# Side-chain edits in a minibinder against a tRNA-binding domain

The target was the tRNA-binding domain of methionine--tRNA ligase from Flavobacterium johnsoniae.

Target sequence: DFAKMDIRIGTILEAEKMPKANKLLVLKVDTGIDVRTIVSGIAESFSPEEIIGKRVSVLANLAPRALRGVESQGMILMTTNAEGKLVFVNPDADAPNGATVN

Starting binder sequence: SPAFLAEVKKKLEKVAKKYLKKLEKVVKKIKDKKERQAALEVVFLQFLFSFVKVYNKEVEKLKEEDVEDFVEILNNVATAFNAVYSYYYNN

In silico complex, binder last:
């Protein structure tokens, strides 16, 4: 009965660099249904402090997996803007946390 | 382990290529913007579903030494696909 992707709007509550991993951030994300930890490969493009509070699209039905001892429970969807810069996939800014796509 | 990372990248790029072709077909076939956007969303979800299947299978084999590069590969492939999707969606 699981045939749908679970994509939810969330808010980044906390972010920090993963130790000894120059390319990884550890995020705490309010998905509207829980607060989960997500390891994201965006550290070379974003500092932790600049992304706290950002509204993001969370691919929520990834199998949870420990990555260097940090359990990761999803993926932050990214894209590039017209200038080629990495940006968050951010649906309507008015959508509440936990709003689904699908 | 360069071989593992190369295989992961190859599998994810194959998924991306398949669904990029489907995005292109939608743009060529459907001219009404609202109908086109709905069809593009379906292809986007199909891509994500296939992407997640590769992730779930390959992450079971992931060694600690490969974690950083593995996550980078995931991000790069998904981002490249999303950029094309976003371009078609808005144009």
């Amino acid at each position: 009965d699981f045939a749908k992707m679970d994509i939810r709007i969330g808010t980044i509550l906390e972010a920090e660099k993963m130790p000894k991993a120059n390319k990884l951030l550890v995020l705490k994300v309010d998905t509207g249904i829980d607060v989960r930890t997500i390891v994201s490969g965006i550290a070379e493009s974003f500092s932790p402090e600049e992304i706290i509070g950002k509204r993001v699209s969370v691919l929520a039905n990834l199998a949870p997996r420990a990555l260097r001892g940090v359990e990761s429970q999803g993926m932050i969807l990214m894209t590039t803007n017209a200038e080629g810069k990495l940006v968050f996939v951010n649906p309507d800014a008015d959508a509440p946390n936990g709003a689904t796509v699908n | 382990s360069p071989a593992f990372l190369a295989e992961v990248k190859k599998k994810l790029e194959k998924v991306a290529k398949k669904y990029l072709k489907k995005l292109e077909k939608v743009v060529k076939k459907i001219k009404d913007k609202k109908e086109r956007q709905a069809a593009l969303e379906v292809v986007f979800l199909q891509f994500l579903f296939s992407f997640v299947k590769v992730y779930n299978k390959e992450v079971e084999k992931l060694k600690e030494e490969d974690v950083e590069d593995f996550v980078e590969i995931l991000n790069n492939v998904a981002t490249a696909f999303n950029a094309v999707y976003s371009y078609y969606y808005n144009n």

All structures and changes in binding were computed, not measured.

## Design 1: L62→V and S86→F

Against the starting parent, L62→V with S86→F was predicted to make a far better binder. In helix 3, S86 had only grazed target T79, whereas F86 packed against target T79 and V89. Loop position 62 traded a faint contact with target L67 for one with R65. Binder V59 and E60 gained backbone hydrogen bonds to target R65, although E60 lost its salt bridge there. Covering strand residues with a phenyl ring plausibly helped, but neither edit was tried alone. Both were carried forward.

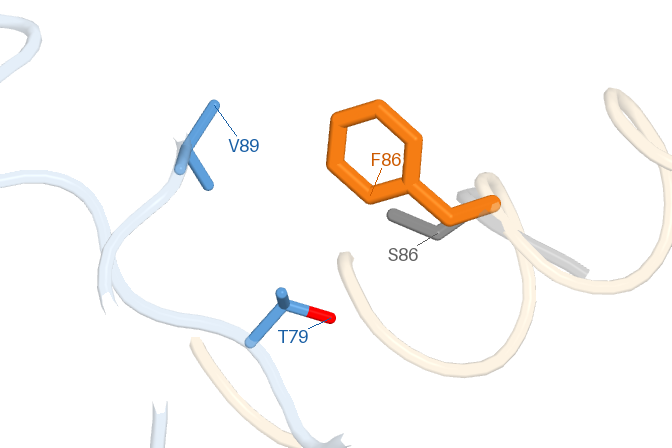
S86→F, with the old side chain in gray, the new one in orange, and target T79 and V89 in blue. These views use one predicted model apiece and draw its polar contacts as dashes; the text counts only contacts that most of the models share.

## Design 2: V71→I

My read on V71→I was probably no real difference in predicted affinity. In helix 3, V71 rested against target L24 and S40, and isoleucine kept both while reaching target L67. Valine apparently filled this largely nonpolar site well enough already. The parent was retained.

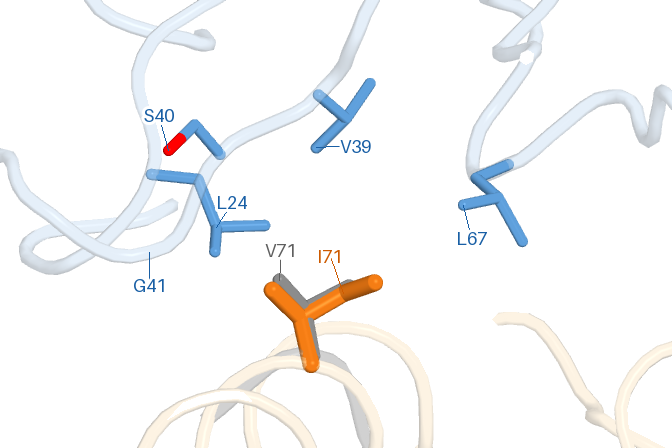
V71→I beside target L24, V39, S40, G41 and L67.

## Design 3: V62→Y

If tested, V62→Y was expected to come out behind the parent. The loop valine had barely reached target R65. Tyrosine packed against target R65 and L67 and hydrogen-bonded to R65 and the A66 backbone. However, binder E60 lost its backbone hydrogen bond to target R65, and binder L45 and L48 lost packing against target F2 and M5, respectively. Accommodating the ring may have cost more elsewhere than it gained locally. V62 stayed.

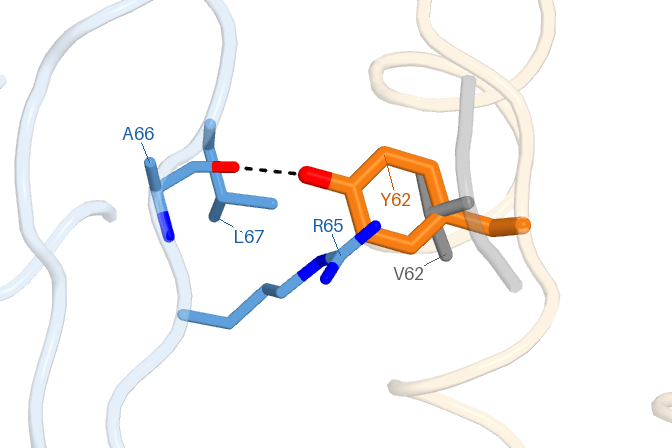
V62→Y with target R65, A66 and L67.

## Design 4: F49→Y

What F49→Y did to modelled binding was leave it about as it was. In helix 2, F49 lay against target K4 and M5, while tyrosine kept only M5. Either ring could cover the methionine, and the added hydroxyl found no hydrogen-bond partner on the target. The edit was dropped.

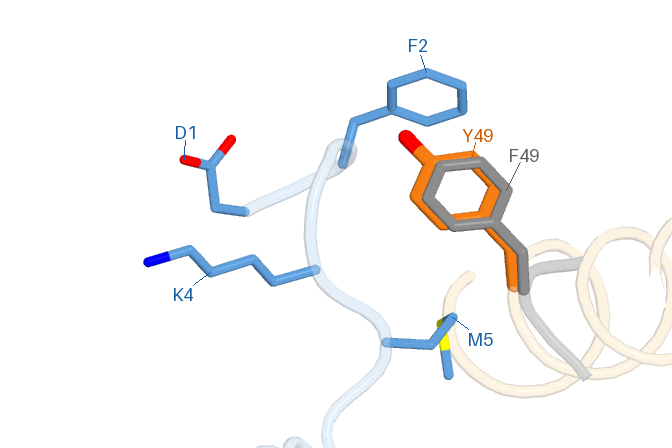
F49→Y near target D1, F2, K4 and M5.

## Design 5: E72→K

Compared with the parent, E72→K was predicted to leave binding essentially unchanged. In helix 3, E72 formed a salt bridge with target K23 but sat near the like charge of target E44. Lysine bridged to E44 instead, packed against target K23 and G41, and hydrogen-bonded to the G41 backbone. With both charges nearby, the reversal may simply have exchanged one compromise for another. The parent stood.

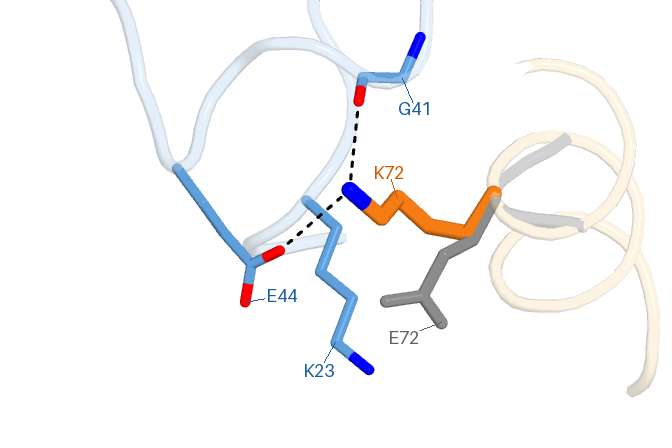
E72→K among target K23, G41 and E44.

## Design 6: V52→A

I read V52→A as a probable gain in predicted affinity. In helix 2, V52 had packed against target L59 and L62, while alanine only brushed target M5 and L62. Binder L48 shifted its packing from target M5 to L77. The smaller side chain may have let the helix settle more comfortably, though the contacts alone did not explain the gain. This design became the parent.

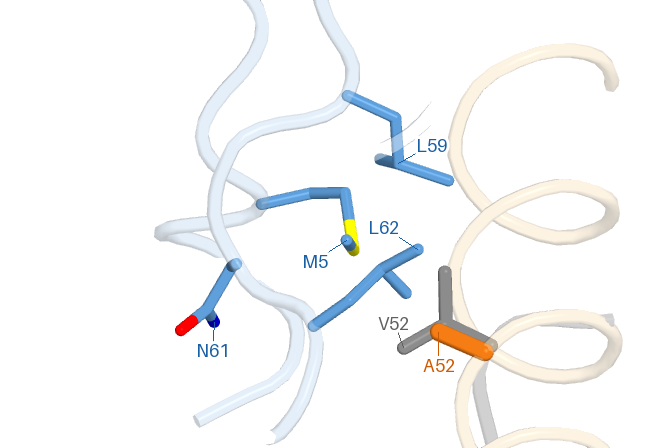
V52→A facing target M5, L59, N61 and L62.

## Design 7: F49→V and F86→W

In a test, F49→V with F86→W was expected to fall far behind the parent. V49 in helix 2 still met target M5, and W86 in helix 3 still met target T79 and V89, so the contacts offered no clear cause. Valine might have covered the methionine poorly, or tryptophan might have been too bulky, but the paired edits left this unresolved. Both phenylalanines were kept.

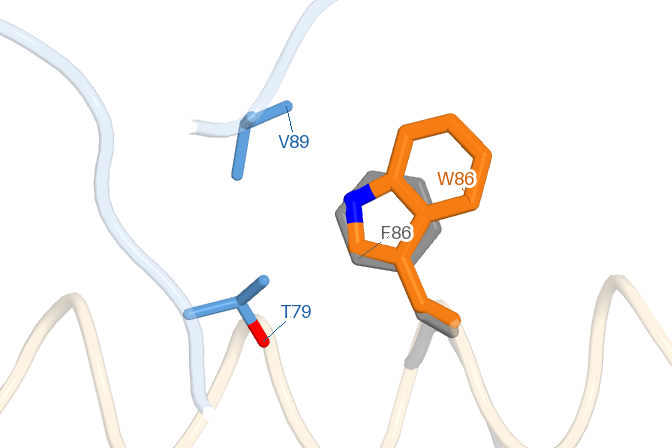
F86→W with target T79 and V89.

## Design 8: L45→Y

The computed effect of L45→Y was to leave binding much the same. In helix 2, L45 packed against target N102. Tyrosine added packing with target I7 and hydrogen bonds to the backbone of target V101 and N102. Such bonds at the end of the target chain may have done little more than replace bonds to water. L45 remained.

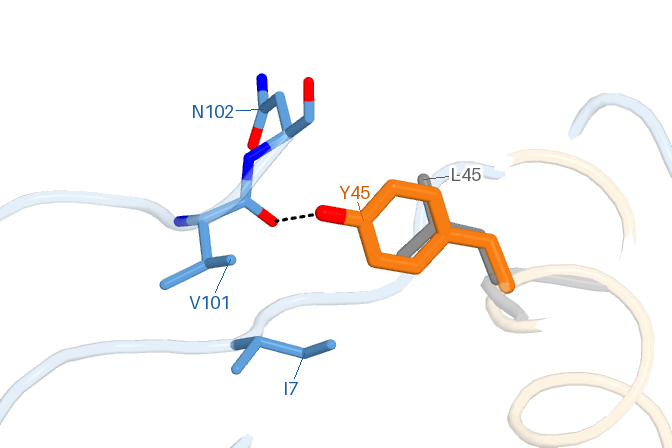
L45→Y beside target I7, V101 and N102.

## Design 9: F44→W

Against the parent, F44→W was predicted to give a better binder. F44 in helix 2 had scarcely reached target L77, whereas tryptophan packed against both L77 and V101 of the target. The larger ring probably spanned a gap and buried more hydrophobic surface. W44 was carried forward.

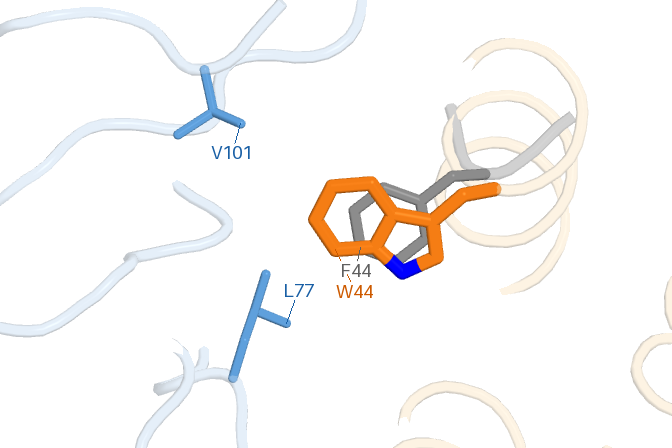
F44→W with target L77 and V101.

## Design 10: Y55→I

My read on Y55→I was probably a large loss in modelled affinity. Both side chains packed against target L62 from helix 2, so no lost contact accounted for the drop. A short, branched side chain may have been a poor substitute for the reach and flat face of tyrosine. The parent kept Y55.

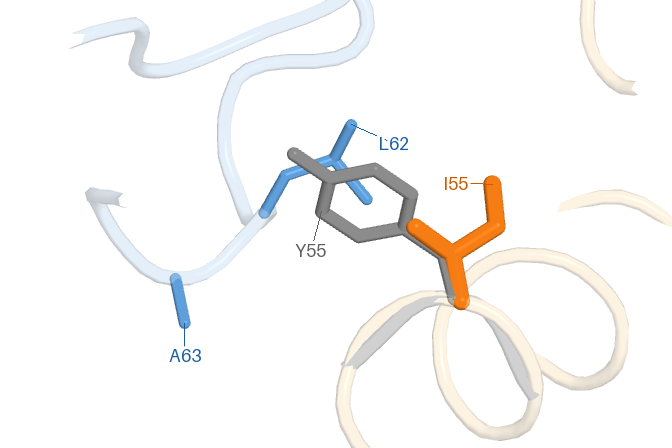
Y55→I next to target L62 and A63.

## Design 11: F51→Y and E60→D

If tested, F51→Y with E60→D was expected to trail the parent. Position 51 in helix 2 stayed against target M75. In the loop, E60 had only skimmed target R65, while D60 made a salt bridge and a backbone hydrogen bond to it. Meanwhile, binder W44 lost target V101, and binder V71 lost target S40. A hydroxyl in nonpolar surroundings or a loop pulled by the shorter acid could have been responsible. The edits were not separated, and neither was kept.

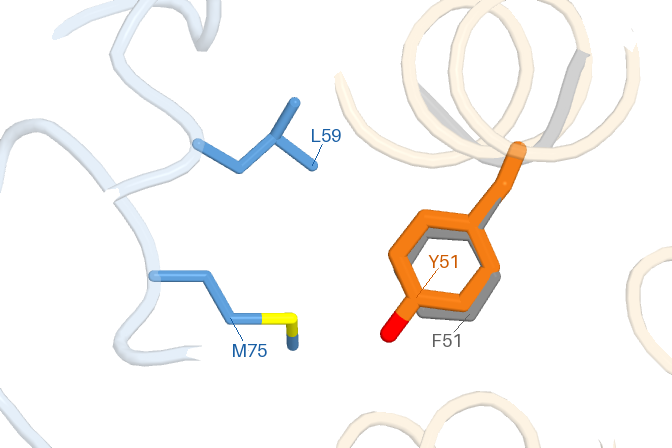
F51→Y near target L59 and M75.

## Design 12: E41→S

What E41→S did to predicted binding was very little. E41 in helix 2 had leaned on target N102, and serine made no lasting target contact. Binder W44 also lost its packing with target V101, suggesting that this end of the target contributed little. The parent was unchanged.

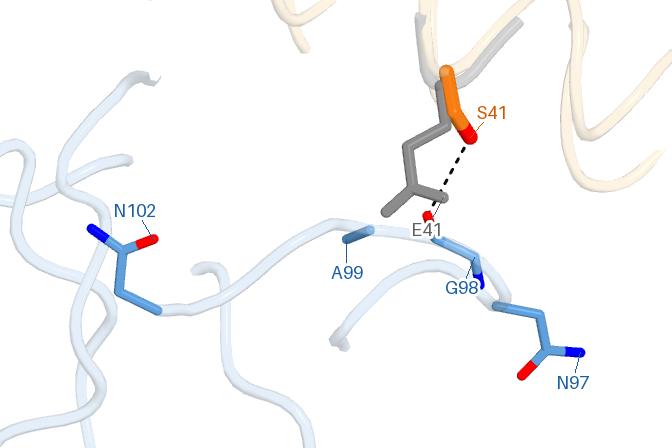
E41→S with target N97, G98, A99 and N102.

## Design 13: V59→D and E72→M

Relative to the parent, V59→D with E72→M was predicted to yield a better binder. Loop residue V59 had packed against target R65. D59 made no persistent contact, but binder Y55 now packed against that arginine and hydrogen-bonded to it through both backbone and side chain. In helix 3, M72 packed against target K23 and G41, giving up the K23 salt bridge but escaping the like charge of target E44.

A neutral side chain may have suited this mixed-charge patch better than glutamate or lysine, or the gain may have come from the rearrangement around target R65. Neither edit could be credited alone, and both were carried forward.

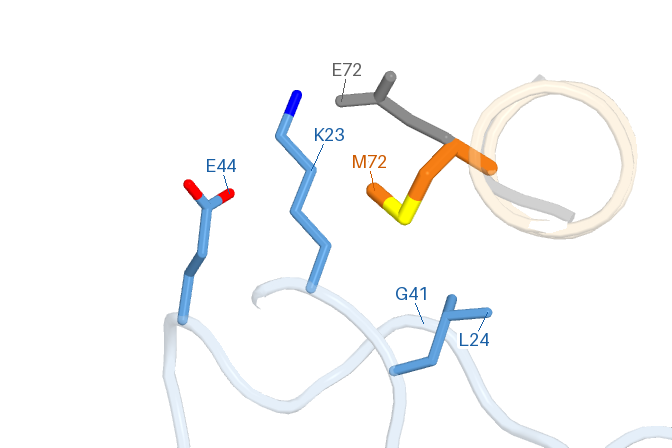
E72→M among target K23, L24, G41 and E44.

## Design 14: L45→N

I read L45→N as probably making no real difference to computed affinity. In this parent, L45 on helix 2 only brushed target F2, M5 and I7, and asparagine lay just as loosely by target I7 and N102. Together with the tyrosine variant, this suggested a tolerant, peripheral position. L45 stayed.

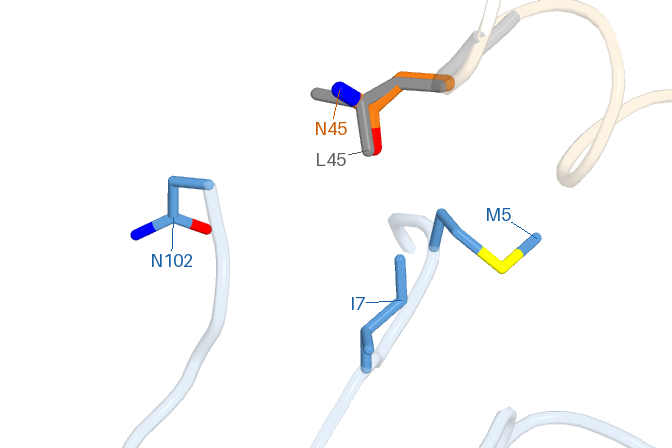
L45→N near target M5, I7 and N102.

## Design 15: N56→G

Put to a test, N56→G was expected to finish far behind the parent. From helix 2, N56 hydrogen-bonded to the backbone of target N61 and A63 and packed against target L62 and A63. Glycine lost all of this. Binder Y55 and E58 also lost their hydrogen bonds to target R65, which formed a salt bridge with binder D59 instead. The amide probably anchored this target loop, and flexible glycine may also have loosened the helix. N56 was retained.

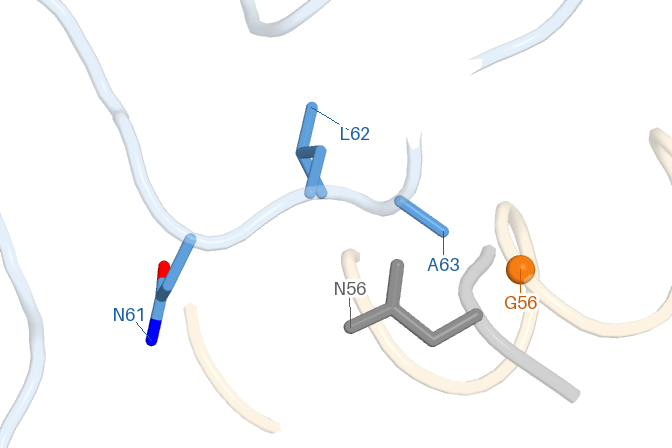
N56→G opposite target N61, L62 and A63.

## Design 16: A83→H

What A83→H did to modelled binding was leave it level with the parent. In helix 3, histidine kept alanine's backbone hydrogen bond to target T79 and added hydrogen bonds to the backbone and side chain of target T80. The cost of removing water from these polar groups may have offset the benefit. The edit was not adopted.

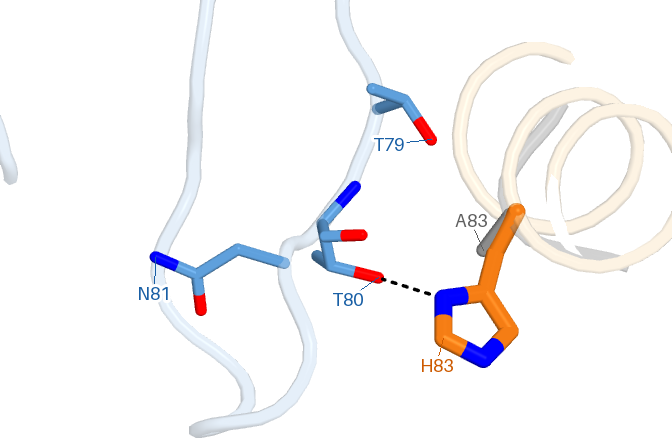
A83→H beside target T79, T80 and N81.

## The final sequence and what the target wants

Design 13 was the best overall and was predicted to bind far better than the start. It carried F44→W, V52→A, V59→D, L62→V, E72→M and S86→F.

Final binder sequence: SPAFLAEVKKKLEKVAKKYLKKLEKVVKKIKDKKERQAALEVVWLQFLFSFAKVYNKEDEKVKEEDVEDFVMILNNVATAFNAVYFYYYNN

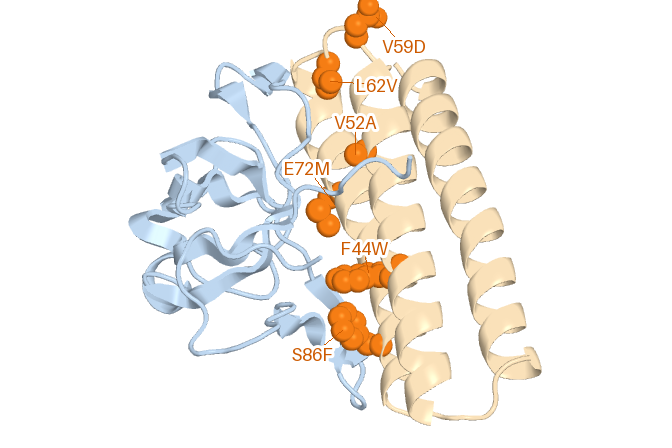
The final complex, with the target in pale blue, the binder in pale orange, and side chains that differ from the start as orange spheres.

On binder helix 2, the predictions favored tyrosine at 55 against target L62 and R65, and asparagine at 56 to bond with the target's loop backbone. They also favored a large aromatic at 44 over target L77 and a small side chain at 52. Binder F49 and F51 covered target M5 and M75.

On helix 3, the favored designs had phenylalanine at 86 over target T79 and V89, and methionine at 72 beside target K23. These arrived with the loop residues V62 and D59, respectively, so their separate contributions remained uncertain. Valine or isoleucine served equally at 71. Binder E68 and N82 hydrogen-bonded to the target backbone but were never varied.

The predictions argued against isoleucine at binder position 55, glycine at 56 and tyrosine at 62, and against pairing F49→V with F86→W or F51→Y with E60→D. Extra hydrogen bonds from positions 45, 72 and 83 brought no clear gain. Overall, they favored nonpolar side chains sized to each patch, with binder Y55 and N56 left in place.